Fitting a nanobody to an acidic site on a DUF1292 protein

Acidic side chains are comfortable in water, and burying them without a partner costs energy. This site on a DUF1292 domain-containing protein from Bacillota mixes many of them with nonpolar residues, so a binder must accommodate both.

Target: MDFKSVLPGVKIVKEDETGKEEELFISQNDKIIVETLNGRKIKGDFMQIEYARYTEEDDIVFVHKDENGENEGIPFDTIADICKL

Starting nanobody (VHH): EVQLVESGGGVVQPGRSLRLSCAASGFTISSYSMHWVRQAPGKGLEWIGNINRGGYTNYNPSLKSLVTISRDDSTNTLYLQMNSLRAEDTAIYYCARRPRGGIGGRGKFDYWGKGTLVTVSS

The two are predicted to dock like this:
């Protein structure tokens, strides 16, 4: 058995308004939309989550933006939703 | 029992400043990302900003120059300083707690205060 490819990814468990859980799997380079708490919507390719090492700081979601081809780190505590396209 | 109680609202004149407080009980506020949200009459919720566990703040860009969020860990209290108030800042102001970790959480915030009304009127 040989590896064809290995991609980093994350599992996100979301809960809808009725309390039903949904699992969302995002791999590196998947197209996503990040909605922030101020209503901004950032469409782009998922890069990674940078986890805070010594706690107390925010984890950062990095996206390669469709809008301008730039990378942006979005603090997780400011994110309202993440959707996979 | 987790509780959040906002205070400091009232009637103020345009151009004045106001500081709101959010007293927390049943948990340590420095262990959570704490947020301020407001709702103007007849409008949806508008996020103001947060202070994270490490003390770093993020603000809604439309309000960034007008507001400052801080906390006092010794009194377990969250603050919202608002400056140069305008009629459009009339709203109910809520503090809210962000759940730690994304797994199994309900909605964007798990606990809310009942709000404090700020009326900006001449």
């Amino acid at each position: 058995m040989d590896f064809k490819s290995v991609l980093p990814g994350v599992k996100i468990v979301k809960e809808d308004e009725t309390g039903k859980e949904e699992e969302l799997f995002i791999s590196q380079n998947d197209k996503i939309i990040v909605e922030t708490l101020n209503g901004r919507k950032i469409k782009g390719d998922f890069m990674q989550i940078e986890y805070a090492r010594y706690t107390e700081e925010d984890d950062i979601v990095f996206v390669h933006k469709d809008e301008n081809g730039e990378n942006e780190g979005i603090p997780f505590d400011t994110i309202a939703d993440i959707c996979k396209l | 029992e987790v509780q959040l109680v906002e205070s400091g609202g009232g009637v103020v004149q345009p151009g004045r400043s106001l500081r709101l407080s959010c007293a927390a009980s049943g948990f340590t506020i420095s262990s959570y990302s704490m947020h301020w949200v407001r709702q103007a009459p007849g409008k949806g919720l508008e996020w103001i900003g947060n202070i994270n566990r490490g003390g770093y703040t993020n603000y809604n860009p439309s309000l960034k120059s007008l507001v400052t969020i801080s906390r006092d860990d010794s009194t377990n209290t969250l603050y919202l300083q608002m400056n140069s108030l305008r009629a459009e800042d009339t709203a109910i102001y809520y503090c809210a707690r962000r759940p730690r970790g994304g797994i199994g959480g309900r909605g964007k915030f798990d606990y809310w205060g009942k709000g404090t009304l700020v009326t900006v009127s001449s």

Every structure and outcome here is computed, and none is measured. Numbering is sequential along each chain. Residues belong to the binder unless assigned to the target, and each step mutates the parent, the best design so far.

Q: In CDR2, R53 grazes target E56 and E57. What does R53H do?

A: Computed binding is about level, so the parent stays. Histidine is equally peripheral, which probably explains the tie.

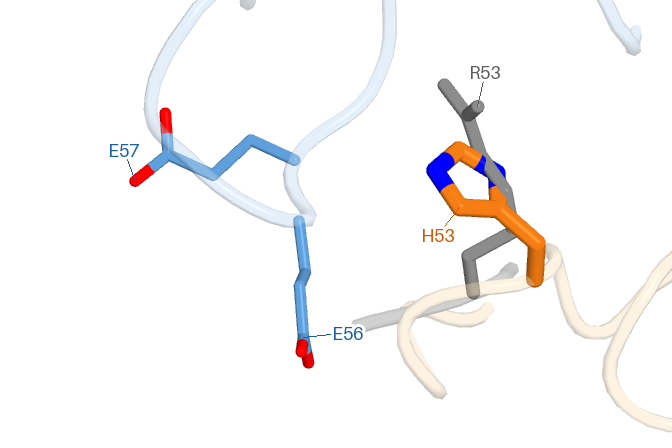
R53H near target E56 and E57, with the old side chain gray, the new one orange and target residues blue. These views use one predicted model apiece and draw its polar contacts as dashes; the text follows the consensus of the predictions, so the two can differ.

Q: In CDR1, H35 brushes target L37 and D77. How does H35Y fare?

A: It is predicted to weaken binding. The variant cannot be placed reliably, leaving the cause unknown.

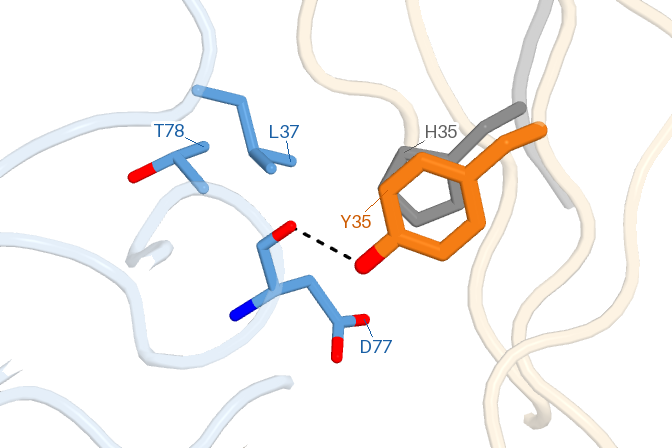
H35Y near target L37, D77 and T78.

Q: What about S33I+N58H+R98Y+R106P? S33 and R98 rest on target D77, and N58 on target T78. R98 also hydrogen-bonds to the target backbone at F76 and I79, while R106 skims target E15.

A: Predicted affinity is far lower. No dependable pose emerges. Losing R98's bonds is a plausible cause, but no mutation is isolated.

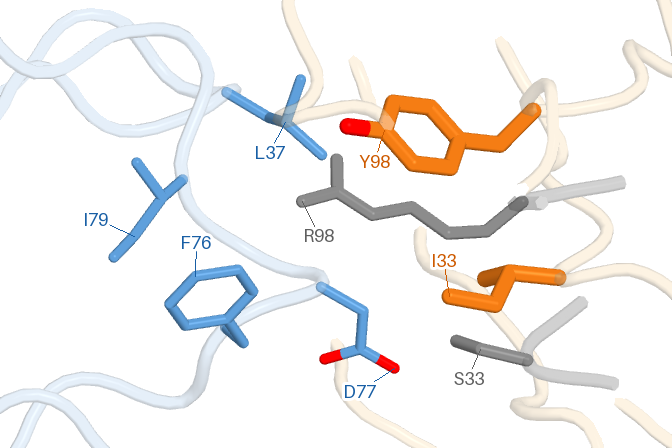
R98Y and S33I near target F76, D77 and I79.

Q: G54 in CDR2 shares a backbone hydrogen bond with target E56. What follows from G54Y?

A: Computed binding goes up, making this the parent. Tyrosine lies against target A52 and E56. The binder shifts, losing contact with target N38, while N52 gains hydrogen bonds to target D58 and the target backbone at E57. The ring likely supplies packing that glycine cannot.

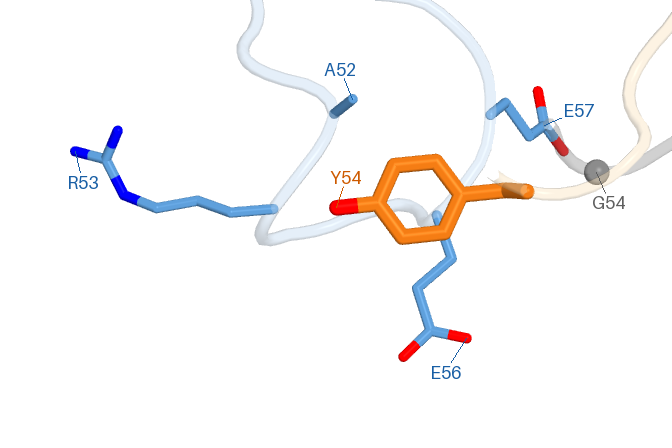
G54Y near target A52, E56 and E57.

Q: F109 in CDR3 leans on target L37. What does F109N do?

A: The variant is predicted to bind more weakly. Asparagine finds no lasting contact, probably because a small polar group is a poor partner for leucine.

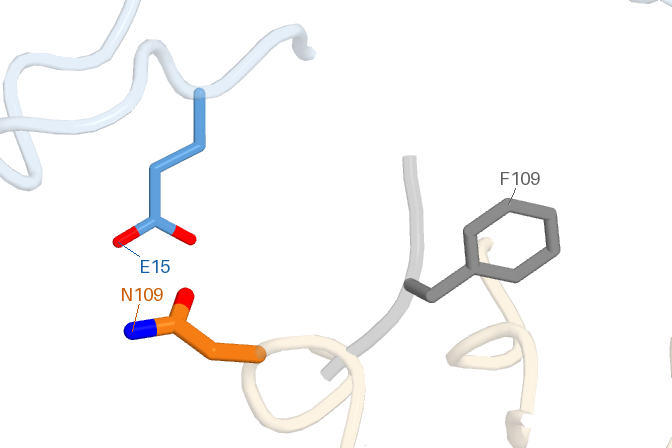
F109N and target E15, with the old binder overlaid on the new pose.

Q: How does Y56R+G104L+R106K+K108S fare? Y56 contacts target E57 and D58, and K108 target L37 and A80. G104 brushes target E15, and R106 target E15 through E17.

A: The calculation favors it, and all four mutations carry forward. R56 forms a salt bridge with target E57 and L104 meets target E15, while K106 and S108 make only glancing contact. Charge pairing and added packing may both help.

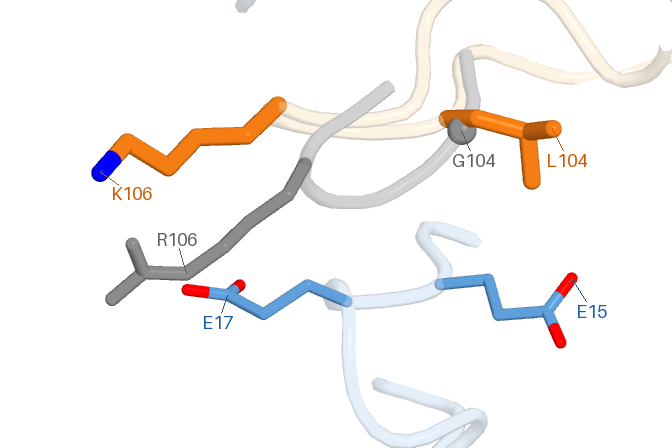
G104L and R106K near target E15 and E17.

Q: Y54 sits against target A52 and E56, and K106 skims target E17. What happens with Y54G+K106R?

A: Predicted affinity is lower. Glycine regains its backbone bond to target E56, but the binder shifts and N52 loses its bond to target E57. The missing ring is a likely contributor.

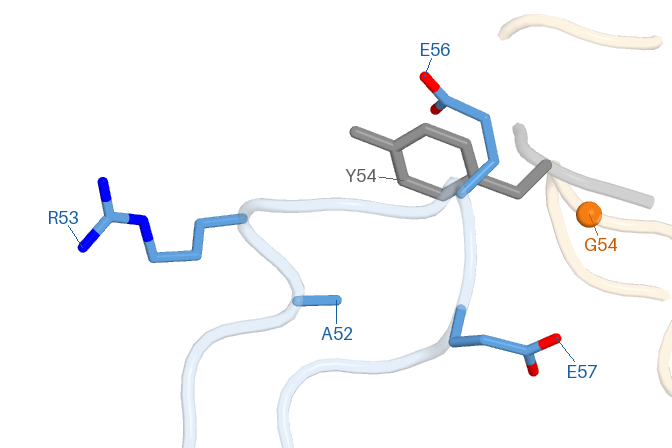
Y54G near target A52, E56 and E57.

Q: And Y54N+R98E? Y54 contacts target A52 and E56, while R98 has its backbone bonds and a salt bridge to target D77.

A: Computed binding goes down sharply. The pose is uncertain, but glutamate might be repelled by target D77, and the ring is lost too.

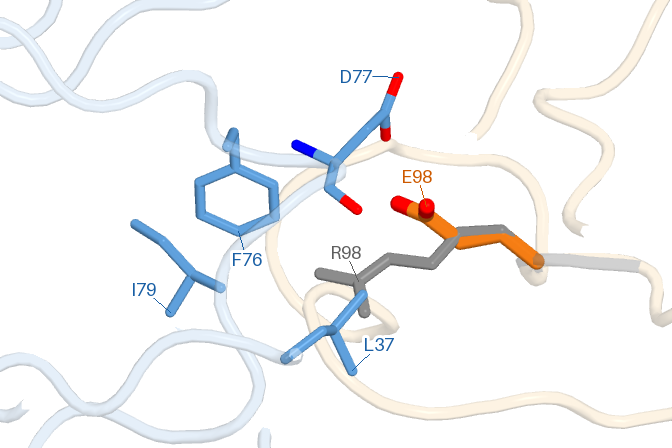
R98E overlaid on the earlier pose, near target F76, D77 and I79.

Q: What does Y54G do alone, replacing the ring beside target A52 and E56?

A: It is predicted to weaken binding. Glycine only grazes target E57, R56 loses its packing there, and N58 loses a hydrogen bond to target D58. Tyrosine seems to help seat the surrounding loop.

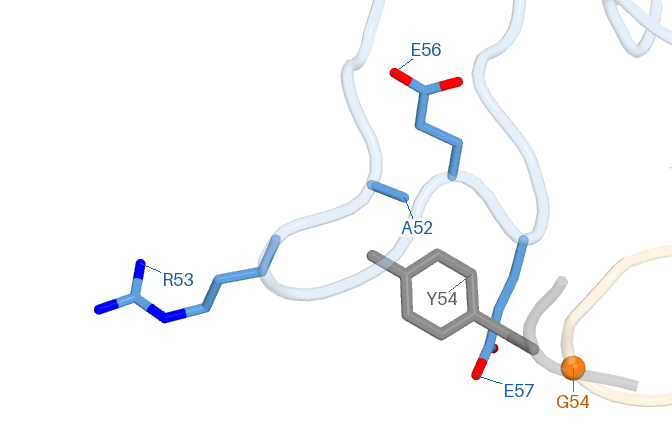
Y54G beside target A52, E56 and E57.

Q: Y54 contacts target A52 and E56, and L104 target E15. How does Y54G+L104F compare?

A: It is disfavored by the calculation. The binder moves, glycine bonds to the target backbone at E56, and phenylalanine merely brushes target K11 and Y51. Losing tyrosine could account for this, so the effect of L104F is unclear.

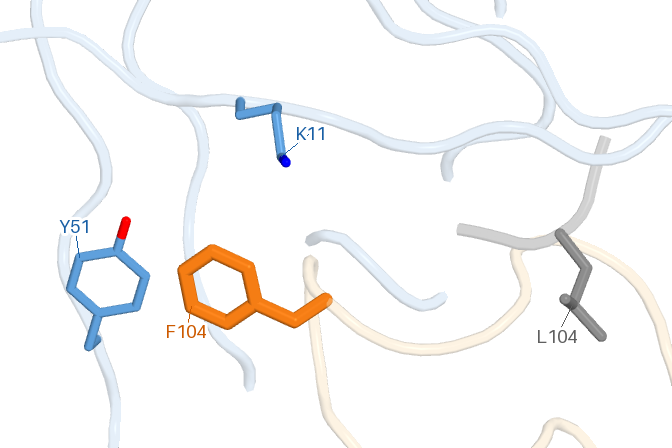
L104F near target K11 and Y51, with the old binder overlaid on the new pose.

Q: What comes of N50S+R56S+G102N+S108G? R56 pairs with target E57. The others make light contact: N50 with target D77 and T78, G102 with target I12, V13 and F76, and S108 with target L37, I79 and A80.

A: Predicted affinity is much lower. N102 gains hydrogen bonds to the target backbone at K11 and V13, but the salt bridge disappears, as do the bonds from N52 and N58 to target D58. These losses probably outweigh the gain.

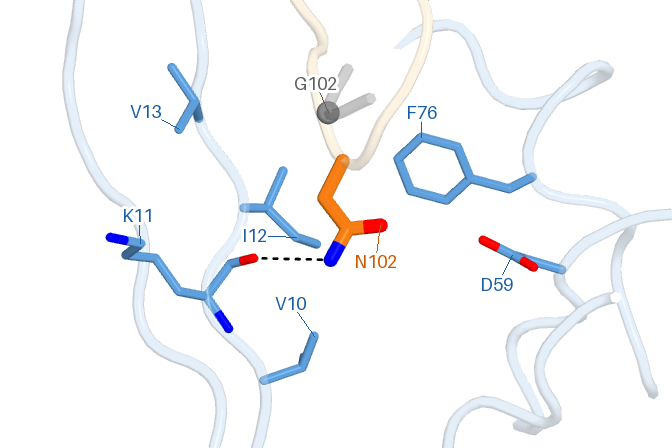
G102N near target K11, I12, V13 and F76.

Q: Y54 rests on target A52 and E56, and R56 pairs with target E57. What does Y54A+R56Y do?

A: This variant is predicted to bind far more weakly. Both new residues touch the acidic loop, but the salt bridge is gone, along with hydrogen bonds from N52 and N58. Contact alone appears insufficient here.

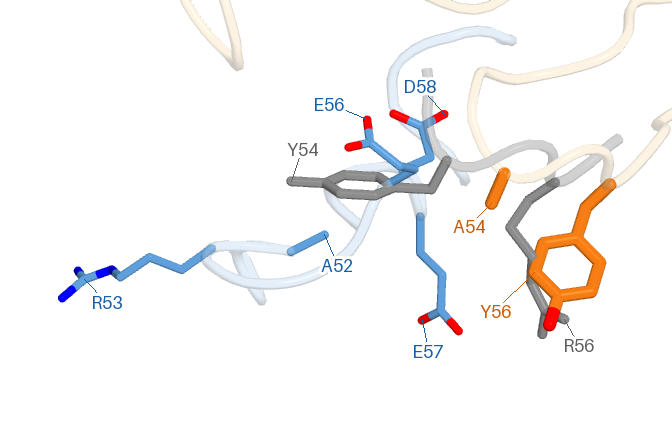
Y54A and R56Y near target E56, E57 and D58.

Q: What about N58H+I103K? N58 hydrogen-bonds to target D58 and contacts target P75 and T78. I103 nestles against target F76, I79 and I82.

A: The pair is predicted to strengthen binding and joins the parent. Histidine keeps asparagine's contacts and adds packing against target D58. K103 lies along target V13 and forms a salt bridge with target E21, while L104 now occupies the nonpolar patch that I103 held. Either mutation could be responsible.

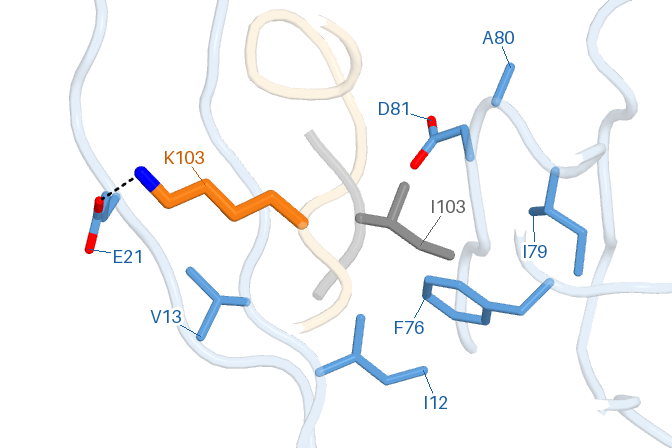
I103K near target V13, E21, F76 and I79.

Q: Y54 contacts target E56, and G105 shares a backbone hydrogen bond with target A80. How does Y54K+G105L fare?

A: The calculation strongly disfavors it. Lysine only skims target T55 and E56, and L105 trades the backbone bond for contact with target E15. Positive charge seems no substitute for the ring, and CDR3 may need glycine's flexibility.

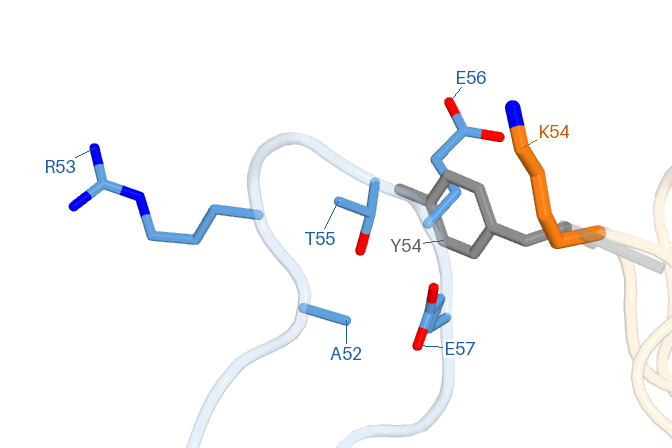
Y54K near target T55, E56 and E57.

Q: What follows from N50H+N52Y+R53V+H58Y? N52 hydrogen-bonds to target E57 and D58, and H58 to target D58. N50 grazes target D77 and T78, and R53 target A52.

A: Computed binding goes down steeply. H50 meets target T78 and V53 has no stable partner. Both tyrosines press against target D58 without the former hydrogen bonds, perhaps covering its charge without compensation.

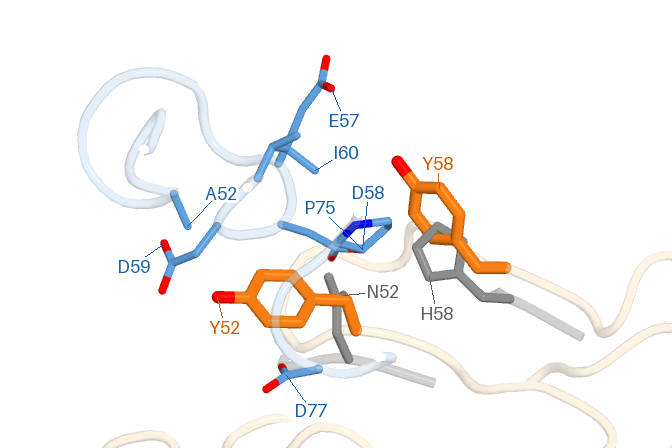
N52Y and H58Y near target E57, D58, P75 and D77.

Q: L104 sits among target I12, F76 and I79 through I82, sharing backbone bonds with target V13 and E15. What does L104I do?

A: Predicted affinity is essentially unchanged, and the parent stays. Isoleucine keeps the backbone bonds and much of the packing, suggesting that either shape fits.

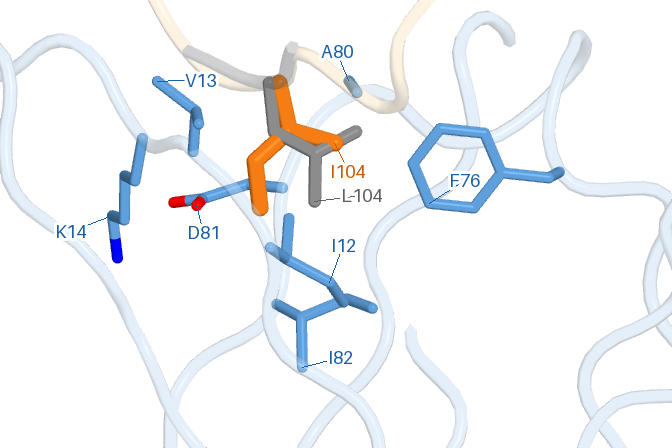
L104I near target I12, K14, F76 and I82.

The best design is G54Y+Y56R+N58H+I103K+G104L+R106K+K108S. It is predicted to bind far more tightly than the start, with moderate confidence in the modelled interface.

Final sequence: EVQLVESGGGVVQPGRSLRLSCAASGFTISSYSMHWVRQAPGKGLEWIGNINRYGRTHYNPSLKSLVTISRDDSTNTLYLQMNSLRAEDTAIYYCARRPRGGKLGKGSFDYWGKGTLVTVSS

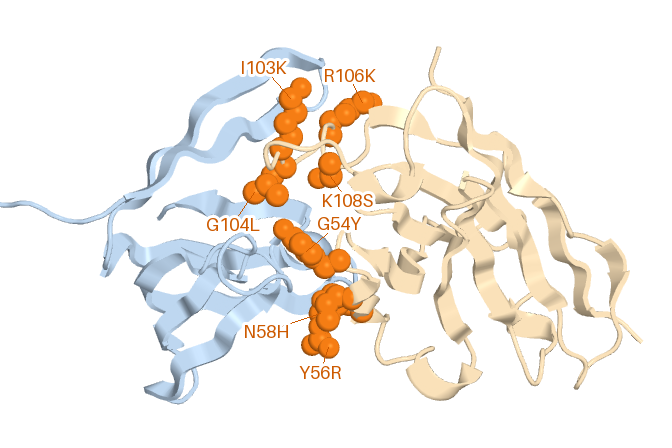
The final complex, with the target pale blue, the binder pale orange and mutated side chains as orange spheres.

At the target's acidic E56 to D58 loop, the predictions favor packing combined with polar partners. Tyrosine at binder position 54 has the clearest support. Hydrogen-bonding N52 and H58 and positively charged R56 accompany it, though their evidence comes from combined mutations.

In CDR3, the predictions favor nonpolar F109 against target L37, and leucine or isoleucine at 104 in the patch around target F76. Combined mutations also point to R98 beside target D77, K103 near target E21, and glycine at 105. The calculations argue against removing the ring at 54 or 109, placing tyrosine at 35, or exchanging salt bridges and hydrogen bonds for bulk alone.